Mutating a nanobody against a fission yeast heme-binding domain

The starting design is a 115-residue nanobody set against the cytochrome b5 heme-binding domain of the uncharacterized Schizosaccharomyces pombe protein C330.03c. All structures here are computer models, and the effects on binding are calculated from them, not measured.

Target sequence: PISVTAEELAKHCSPDDCWMAIRGKVYNVTAYLPYHPVGPKKILKHSGVDATKPYLKHHDWVNEEELLKTSFVGYLV

Starting nanobody: QLQLVESGGGLVQAGGSMRLSCAASRNIEGIAMGWHRQAPGKQRELVAKIVREKTDYADSVKGRFTISRDNTKNTVYLQMNSLKVEDTAVYYCAARALFADETYWGQGTQVTVSS

Folding the sequences together gives this model.
């Protein structure tokens, strides 16, 4: 697994190159954006950053590791 | 907006089988999907969920119910076998997308299991 710094993560904050970290794991969620039912802005507002806090607030039965398993980039350091 | 429409419910004898369908108004790939049920006087409870290919079930239905999805038809299924009278409930399809504020619910479909 690759280690991803916050500085590297922050470079990936656009609709064409969107990463985020959830619970210590960094995911490239670019391909996920078209599937979001209310539009990509909900995802993009957390792009390039550690999104663990907003994720945990509303996701009691969503399994992000399974949902994003093919999008894993590395561990946030 | 995501809309969910359930179908396939009805009356069935105990020991019988029934398949519920949940048609989504858009692509459900990348969305956590589930089935919940609410019996009269009871709280709504999660019965089964599917995220990608991983399924999970309430203990009361393990081995009897199977959740599946067909992304090309934007549809989720619940195959219910070996039905018991206590499975009688309104069954609701549910969807939860990453960072959505609320769960999306269908209108529900009644399943009645008679002895």
């Amino acid at each position: 697994p690759i280690s991803v710094t916050a500085e590297e993560l922050a470079k990936h904050c656009s609709p064409d190159d969107c990463w985020m970290a959830i619970r210590g794991k960094v995911y490239n969620v670019t391909a996920y954006l078209p599937y979001h039912p209310v539009g990509p802005k909900k995802i993009l507002k957390h792009s390039g950053v550690d999104a663990t806090k907003p994720y945990l607030k509303h996701h009691d039965w969503v399994n992000e590791e399974e949902l994003l398993k093919t999008s894993f980039v590395g561990y946030l350091v | 907006q995501l809309q969910l429409v359930e179908s396939g419910g009805g009356l069935v004898q105990a020991g019988g089988s029934m398949r519920l369908s949940c048609a989504a108004s858009r692509n459900i790939e990348g969305i956590a999907m589930g089935w919940h049920r609410q019996a009269p006087g009871k709280q709504r409870e999660l019965v089964a969920k599917i995220v990608r290919e991983k399924t999970d079930y309430a203990d009361s239905v393990k081995g009897r119910f199977t959740i599946s999805r067909d992304n090309t038809k934007n549809t989720v299924y619940l195959q219910m076998n070996s039905l018991k009278v206590e499975d009688t409930a309104v069954y609701y399809c549910a969807a939860r997308a990453l960072f959505a504020d609320e769960t999306y619910w269908g209108q529900g479909t009644q399943v009645t299991v008679s002895s």

Numbering is sequential along each chain and follows no antibody scheme. The binder's CDR3 loop places Leu98 and Phe99 in a largely hydrophobic pocket lined by target Met20, Tyr32, Ile43 and Tyr55. Binder Ala32, Lys49 and Arg96 gather around target Trp61, CDR1 reaches target Pro37, and CDR2 lies against target Glu66 and Leu67.

1. What follows from mutating aspartate 101 to glutamate and threonine 103 to asparagine in CDR3? The pair is predicted to strengthen binding, and this candidate becomes the current lead. Glu101 keeps the salt bridge to target Lys42 and also reaches His58. Asn103 packs and hydrogen-bonds against target Trp61, which threonine only grazed. Either mutation could account for the gain.

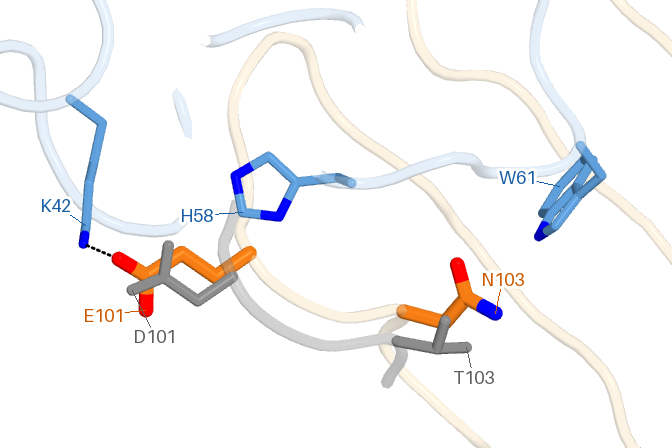
Aspartate 101 to glutamate and threonine 103 to asparagine, with old side chains gray, new ones orange, and target Lys42, His58 and Trp61 blue. Dashes in these pictures mark polar contacts in a single prediction; the discussion ignores those that don't recur across predictions.

2. How does alanine 32 to valine in CDR1 fare with arginine 52 to histidine in CDR2? Together they are computed to be unfavorable and are dropped. Val32 adds contact with target Leu67, while His52 loses arginine's hydrogen bond to target Tyr32. Their effects cannot be separated.

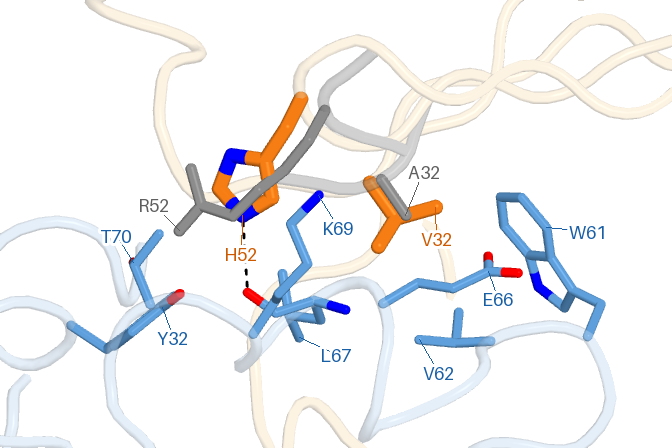
Alanine 32 to valine and arginine 52 to histidine, near target Tyr32, Trp61 and Leu67.

3. What about alanine 32 to threonine with glutamate 101 to arginine? This is predicted to impair binding, so the current lead stays. Thr32 loses contact with target Val62. Arg101 gives up the salt bridge to target Lys42, whose positive charge may now repel it.

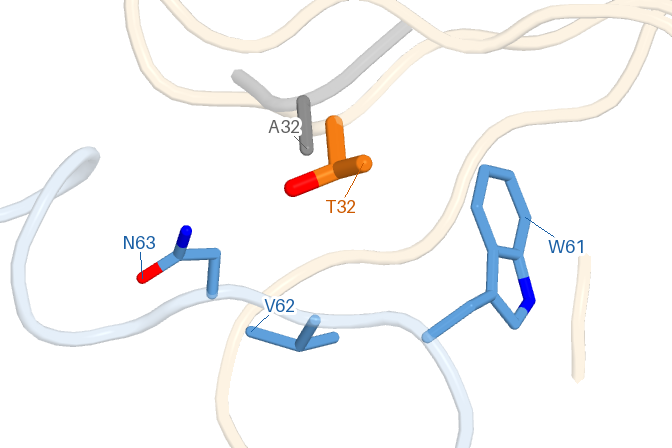
Alanine 32 to threonine, beside target Trp61, Val62 and Asn63.

4. What does alanine 32 to serine do alone? It is predicted to weaken binding and is set aside. Alanine's methyl group rests on target Trp61 and Val62, whereas serine hardly meets them. A polar hydroxyl probably suits this nonpolar spot poorly.

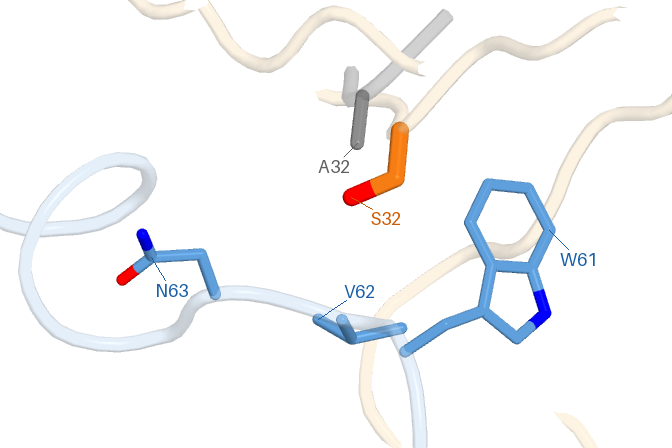
Alanine 32 to serine, beside target Trp61, Val62 and Asn63.

5. How do arginine 52 to lysine and arginine 96 to tryptophan combine? They are predicted to be harmful, and neither is kept. Lys52 loses the hydrogen bonds to target Tyr32 and the Leu67 backbone. Trp96 gains target Tyr55, His59 and Leu67 but leaves His58, and neighboring binder residues lose contacts, perhaps displaced by its bulk.

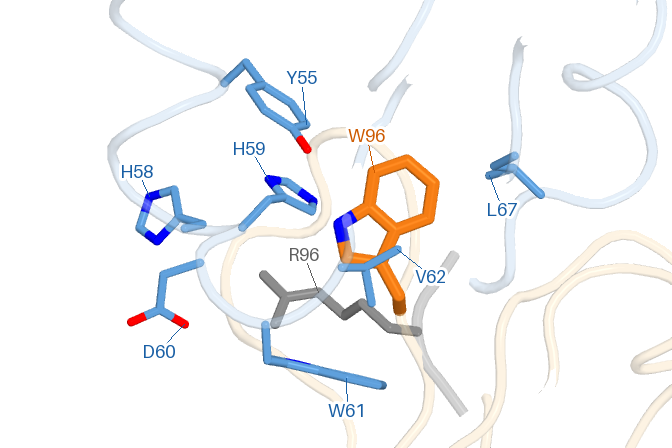
Arginine 96 to tryptophan, among target Tyr55, His58, His59 and Trp61.

6. What comes of lysine 49 to methionine in CDR2 with glutamate 101 to leucine? The pair is predicted to weaken binding greatly and is discarded. No reliable pose emerges, so the new contacts are unknown. Nonpolar side chains could not reproduce lysine's hydrogen bond to the target Trp61 backbone or glutamate's salt bridge to target Lys42.

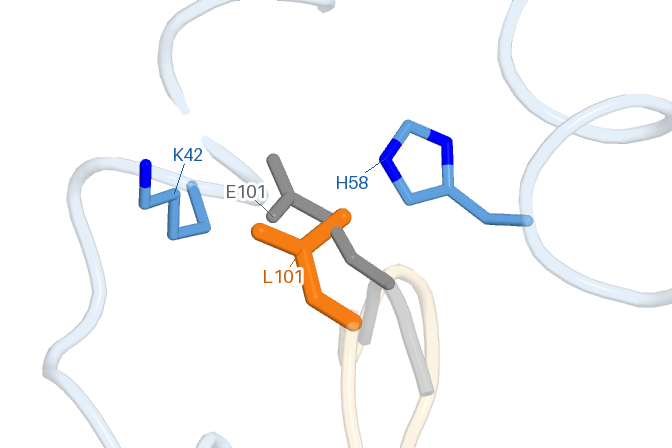
Glutamate 101 to leucine, with target Lys42 and His58.

7. What if two pocket residues trade places, leucine 98 to phenylalanine and phenylalanine 99 to leucine? The swap is computed to be unfavorable, leaving the current lead unchanged. Phe98 reaches more of the pocket, including target Met20 and Ile22, but Leu99 loses target His46 and Pro54. Where the bulk sits seems to matter.

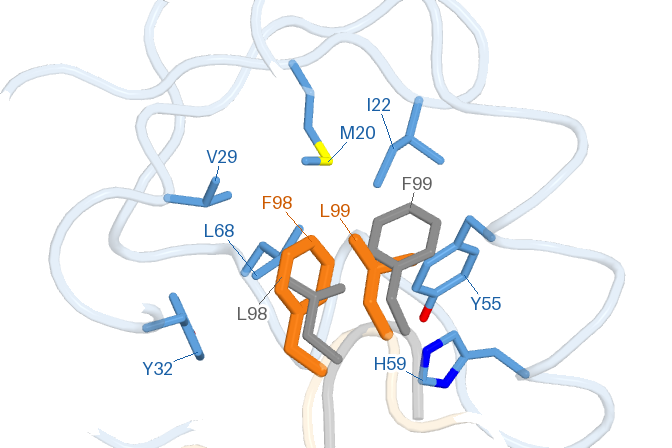
Leucine 98 to phenylalanine and phenylalanine 99 to leucine, among target Met20, Ile22, Tyr32 and Tyr55.

8. How does glycine 30 to arginine in CDR1 fare? It is predicted to improve binding and joins the current lead. Glycine offered little contact, whereas arginine lies along target Ala31, Tyr32 and Tyr35. Long cationic side chains suit aromatic rings, and this apparently outweighs losses elsewhere, including binder Glu101's salt bridge.

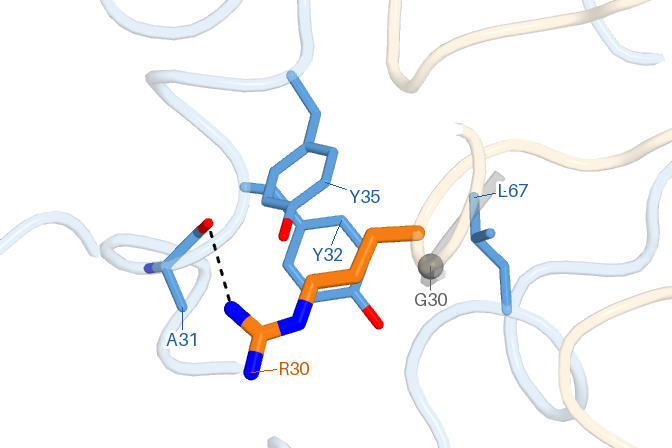
Glycine 30 to arginine, beside target Ala31, Tyr32 and Tyr35.

9. What is the effect of leucine 98 to glycine? It is predicted to impair binding severely, so leucine stays. Packing against target Val29, Tyr32, Ile43, Tyr55 and Leu67 disappears. Glycine probably leaves a cavity and loosens the loop.

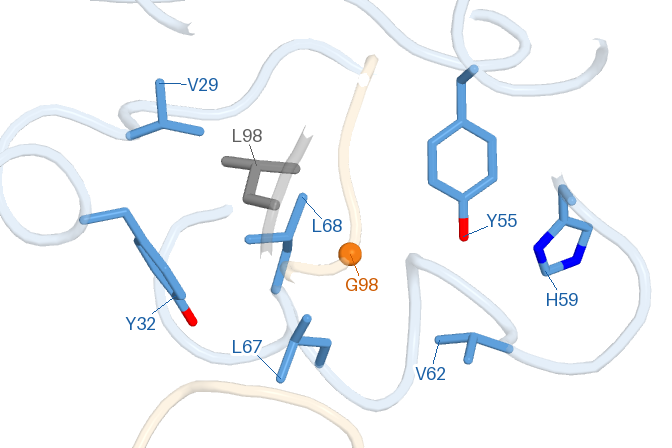
Leucine 98 to glycine, among target Val29, Tyr32, Tyr55 and Leu67.

10. And phenylalanine 99 to methionine? This mutation is computed to be favorable and is carried forward. Methionine retains target Met20, Ile43, His46, Pro54 and Tyr55, though it no longer packs against His59. Its flexibility may help the loop settle, since binder Ala97 gains a backbone hydrogen bond to target His59 and binder Leu98 reaches target Leu68.

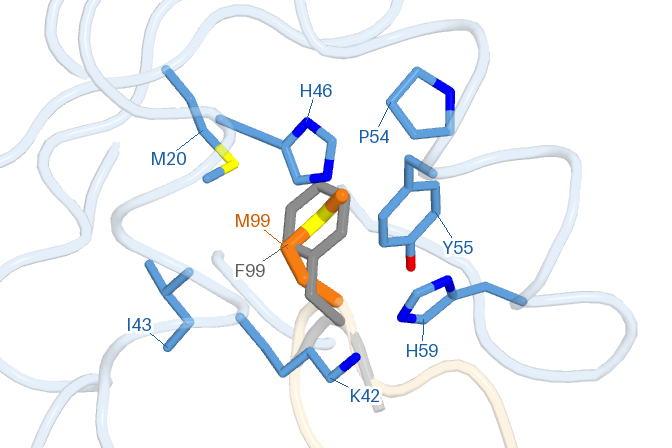
Phenylalanine 99 to methionine, among target Met20, Ile43, His46 and Tyr55.

11. What about methionine 33 to tryptophan in CDR1 with asparagine 103 to isoleucine? The pair is predicted to be very harmful and is rejected. Either residue at position 33 only skims target Trp61. Ile103 still rests on that ring but cannot hydrogen-bond through its side chain, a plausible cause that this candidate does not isolate.

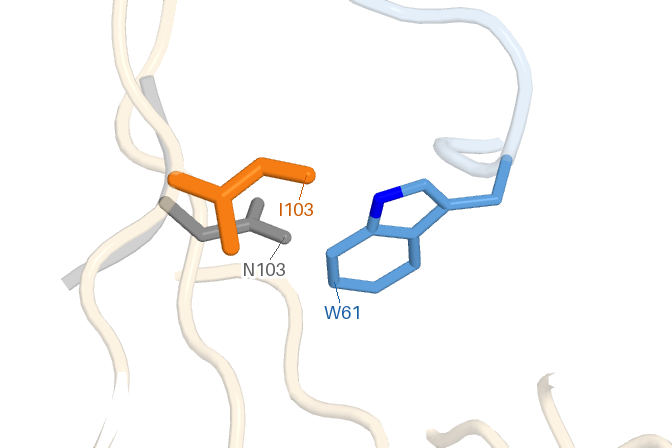
Asparagine 103 to isoleucine, beside target Trp61.

12. How does methionine 99 to leucine compare? It is predicted to weaken binding, so methionine remains. Leucine adds a backbone hydrogen bond to target His36 but loses contact with Ile43. Its shorter, branched shape probably fits the pocket less well.

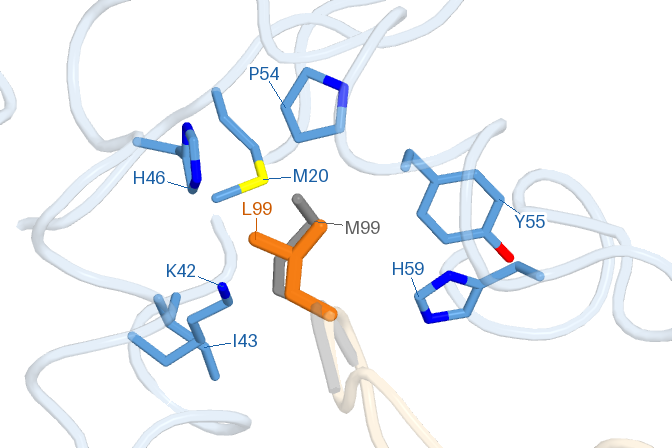
Methionine 99 to leucine, among target Met20, Ile43, His46 and Tyr55.

13. What does arginine 52 to glycine do? It is predicted to be helpful and enters the current lead. The hydrogen bond to target Tyr32 and the packing against Leu67 both vanish, and glycine merely brushes target Glu66. The contacts do not explain the gain.

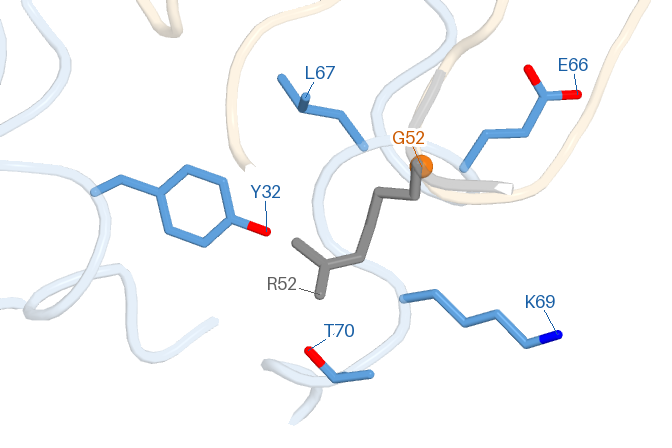
Arginine 52 to glycine, near target Tyr32, Glu66 and Leu67.

14. What results from arginine 96 to tyrosine? It is computed to be strongly unfavorable, and arginine is retained. Tyrosine hydrogen-bonds to target His59 and touches Leu67, but the bond to the target His58 backbone goes, as does binder Ala97's bond to His59. A rigid ring may disturb how the loop sits.

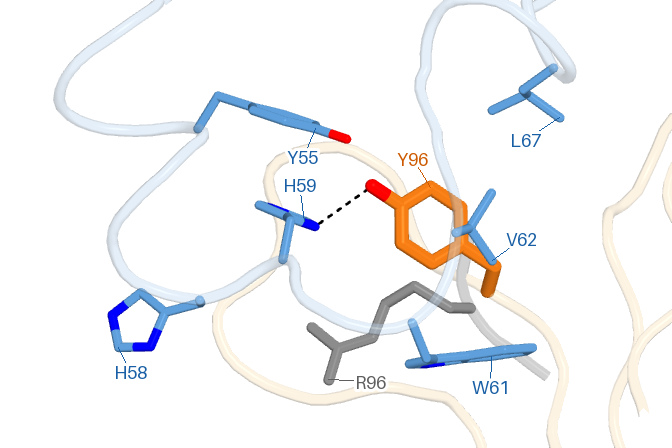
Arginine 96 to tyrosine, among target His58, His59, Trp61 and Leu67.

15. How do glutamate 101 to aspartate and asparagine 103 to isoleucine fare together? They are predicted to impair binding sharply and are dropped. Asp101 restores a salt bridge to target Lys42, but Ile103 again forfeits the hydrogen bond to target Trp61. Suspicion falls on isoleucine, although it is not tested alone.

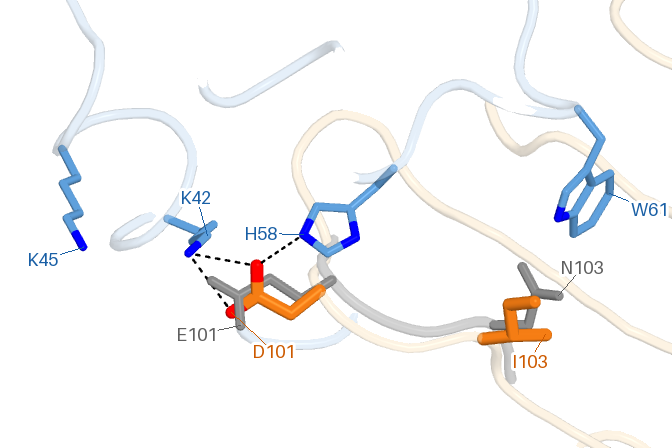
Glutamate 101 to aspartate and asparagine 103 to isoleucine, near target Lys42, His58 and Trp61.

16. What of asparagine 103 to tyrosine? This is predicted to weaken binding greatly, so asparagine stays. Tyrosine keeps both packing and a hydrogen bond with target Trp61 and adds a bond to Asp60, so local contacts do not explain the drop. Its size may shift the binder, whose Arg30 loses a hydrogen bond to target Tyr35.

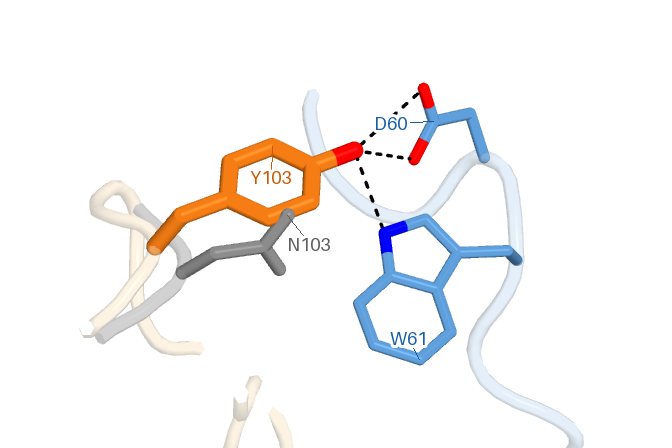
Asparagine 103 to tyrosine, beside target Asp60 and Trp61.

17. What happens with arginine 30 to methionine? The mutation is predicted to be harmful and is not adopted. Methionine still lies against target Tyr32 and Tyr35 but loses Ala31 and the hydrogen bond to Tyr35. Arginine's polar tip therefore appears to contribute.

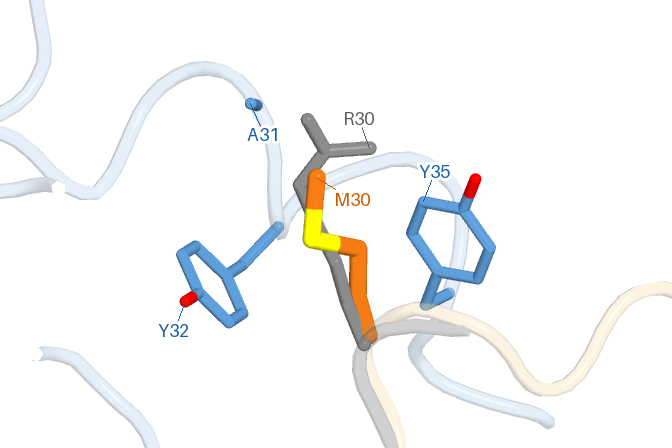
Arginine 30 to methionine, beside target Ala31, Tyr32 and Tyr35.

18. How about alanine 32 to methionine with glycine 52 to histidine? The combination is computed to be unfavorable, and the current lead stands. Met32 meets the same target Trp61 and Val62 as alanine, and His52 adds a hydrogen bond to the target Leu67 backbone. Crowding is possible, but these contacts give no clear cause.

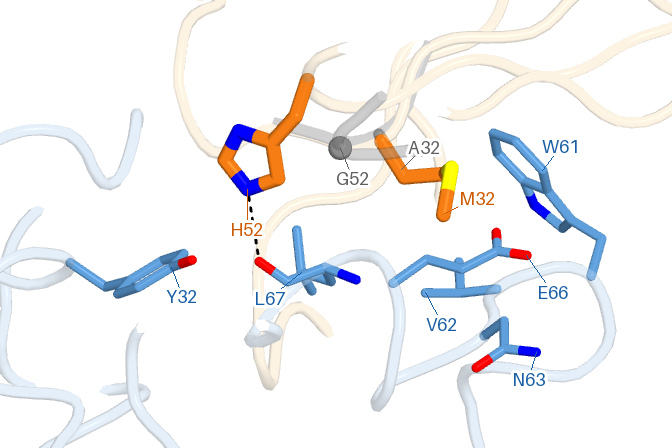
Alanine 32 to methionine and glycine 52 to histidine, near target Trp61, Val62 and Leu67.

19. What does leucine 98 to histidine do? It is predicted to impair binding and is left out. Histidine keeps all of leucine's partners and adds target Met20. Burying its polar ring among mostly nonpolar residues probably costs more than the extra contact returns.

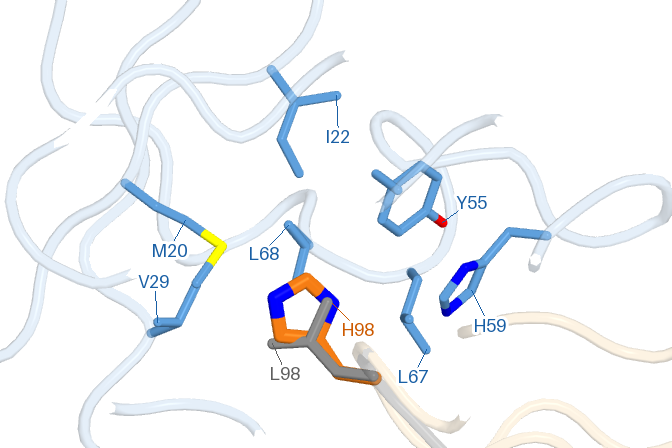
Leucine 98 to histidine, among target Met20, Val29, Tyr55 and Leu68.

The best design is candidate 13, predicted to bind far better than the start. It carries glycine 30 to arginine, arginine 52 to glycine, phenylalanine 99 to methionine, aspartate 101 to glutamate and threonine 103 to asparagine.

Final nanobody: QLQLVESGGGLVQAGGSMRLSCAASRNIERIAMGWHRQAPGKQRELVAKIVGEKTDYADSVKGRFTISRDNTKNTVYLQMNSLKVEDTAVYYCAARALMAEENYWGQGTQVTVSS

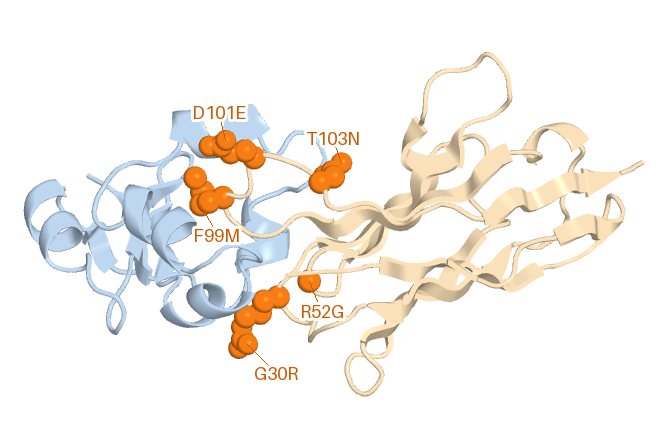
The final complex, with the target pale blue, the binder pale orange and side chains that differ from the start as orange spheres.

Against this target, the predictions favor nonpolar CDR3 side chains shaped to the pocket around target Ile43 and Tyr55: leucine at 98 and flexible methionine at 99. Along target His58 to Val62, they favor a binder with small, nonpolar Ala32, long, hydrogen-bonding Arg96 and compact, polar Asn103. Binder Lys49 and an acidic residue at 101 look worth keeping, though that evidence comes only from paired mutations. Arginine at binder position 30 suits target Tyr32 and Tyr35, while position 52 needs no side chain.

The predictions disfavor emptying the pocket or putting a polar ring in it, placing aromatic rings at binder positions 96 or 103, and making position 32 polar. Added contacts alone are a poor guide, since several candidates gain them and are still predicted to bind more weakly.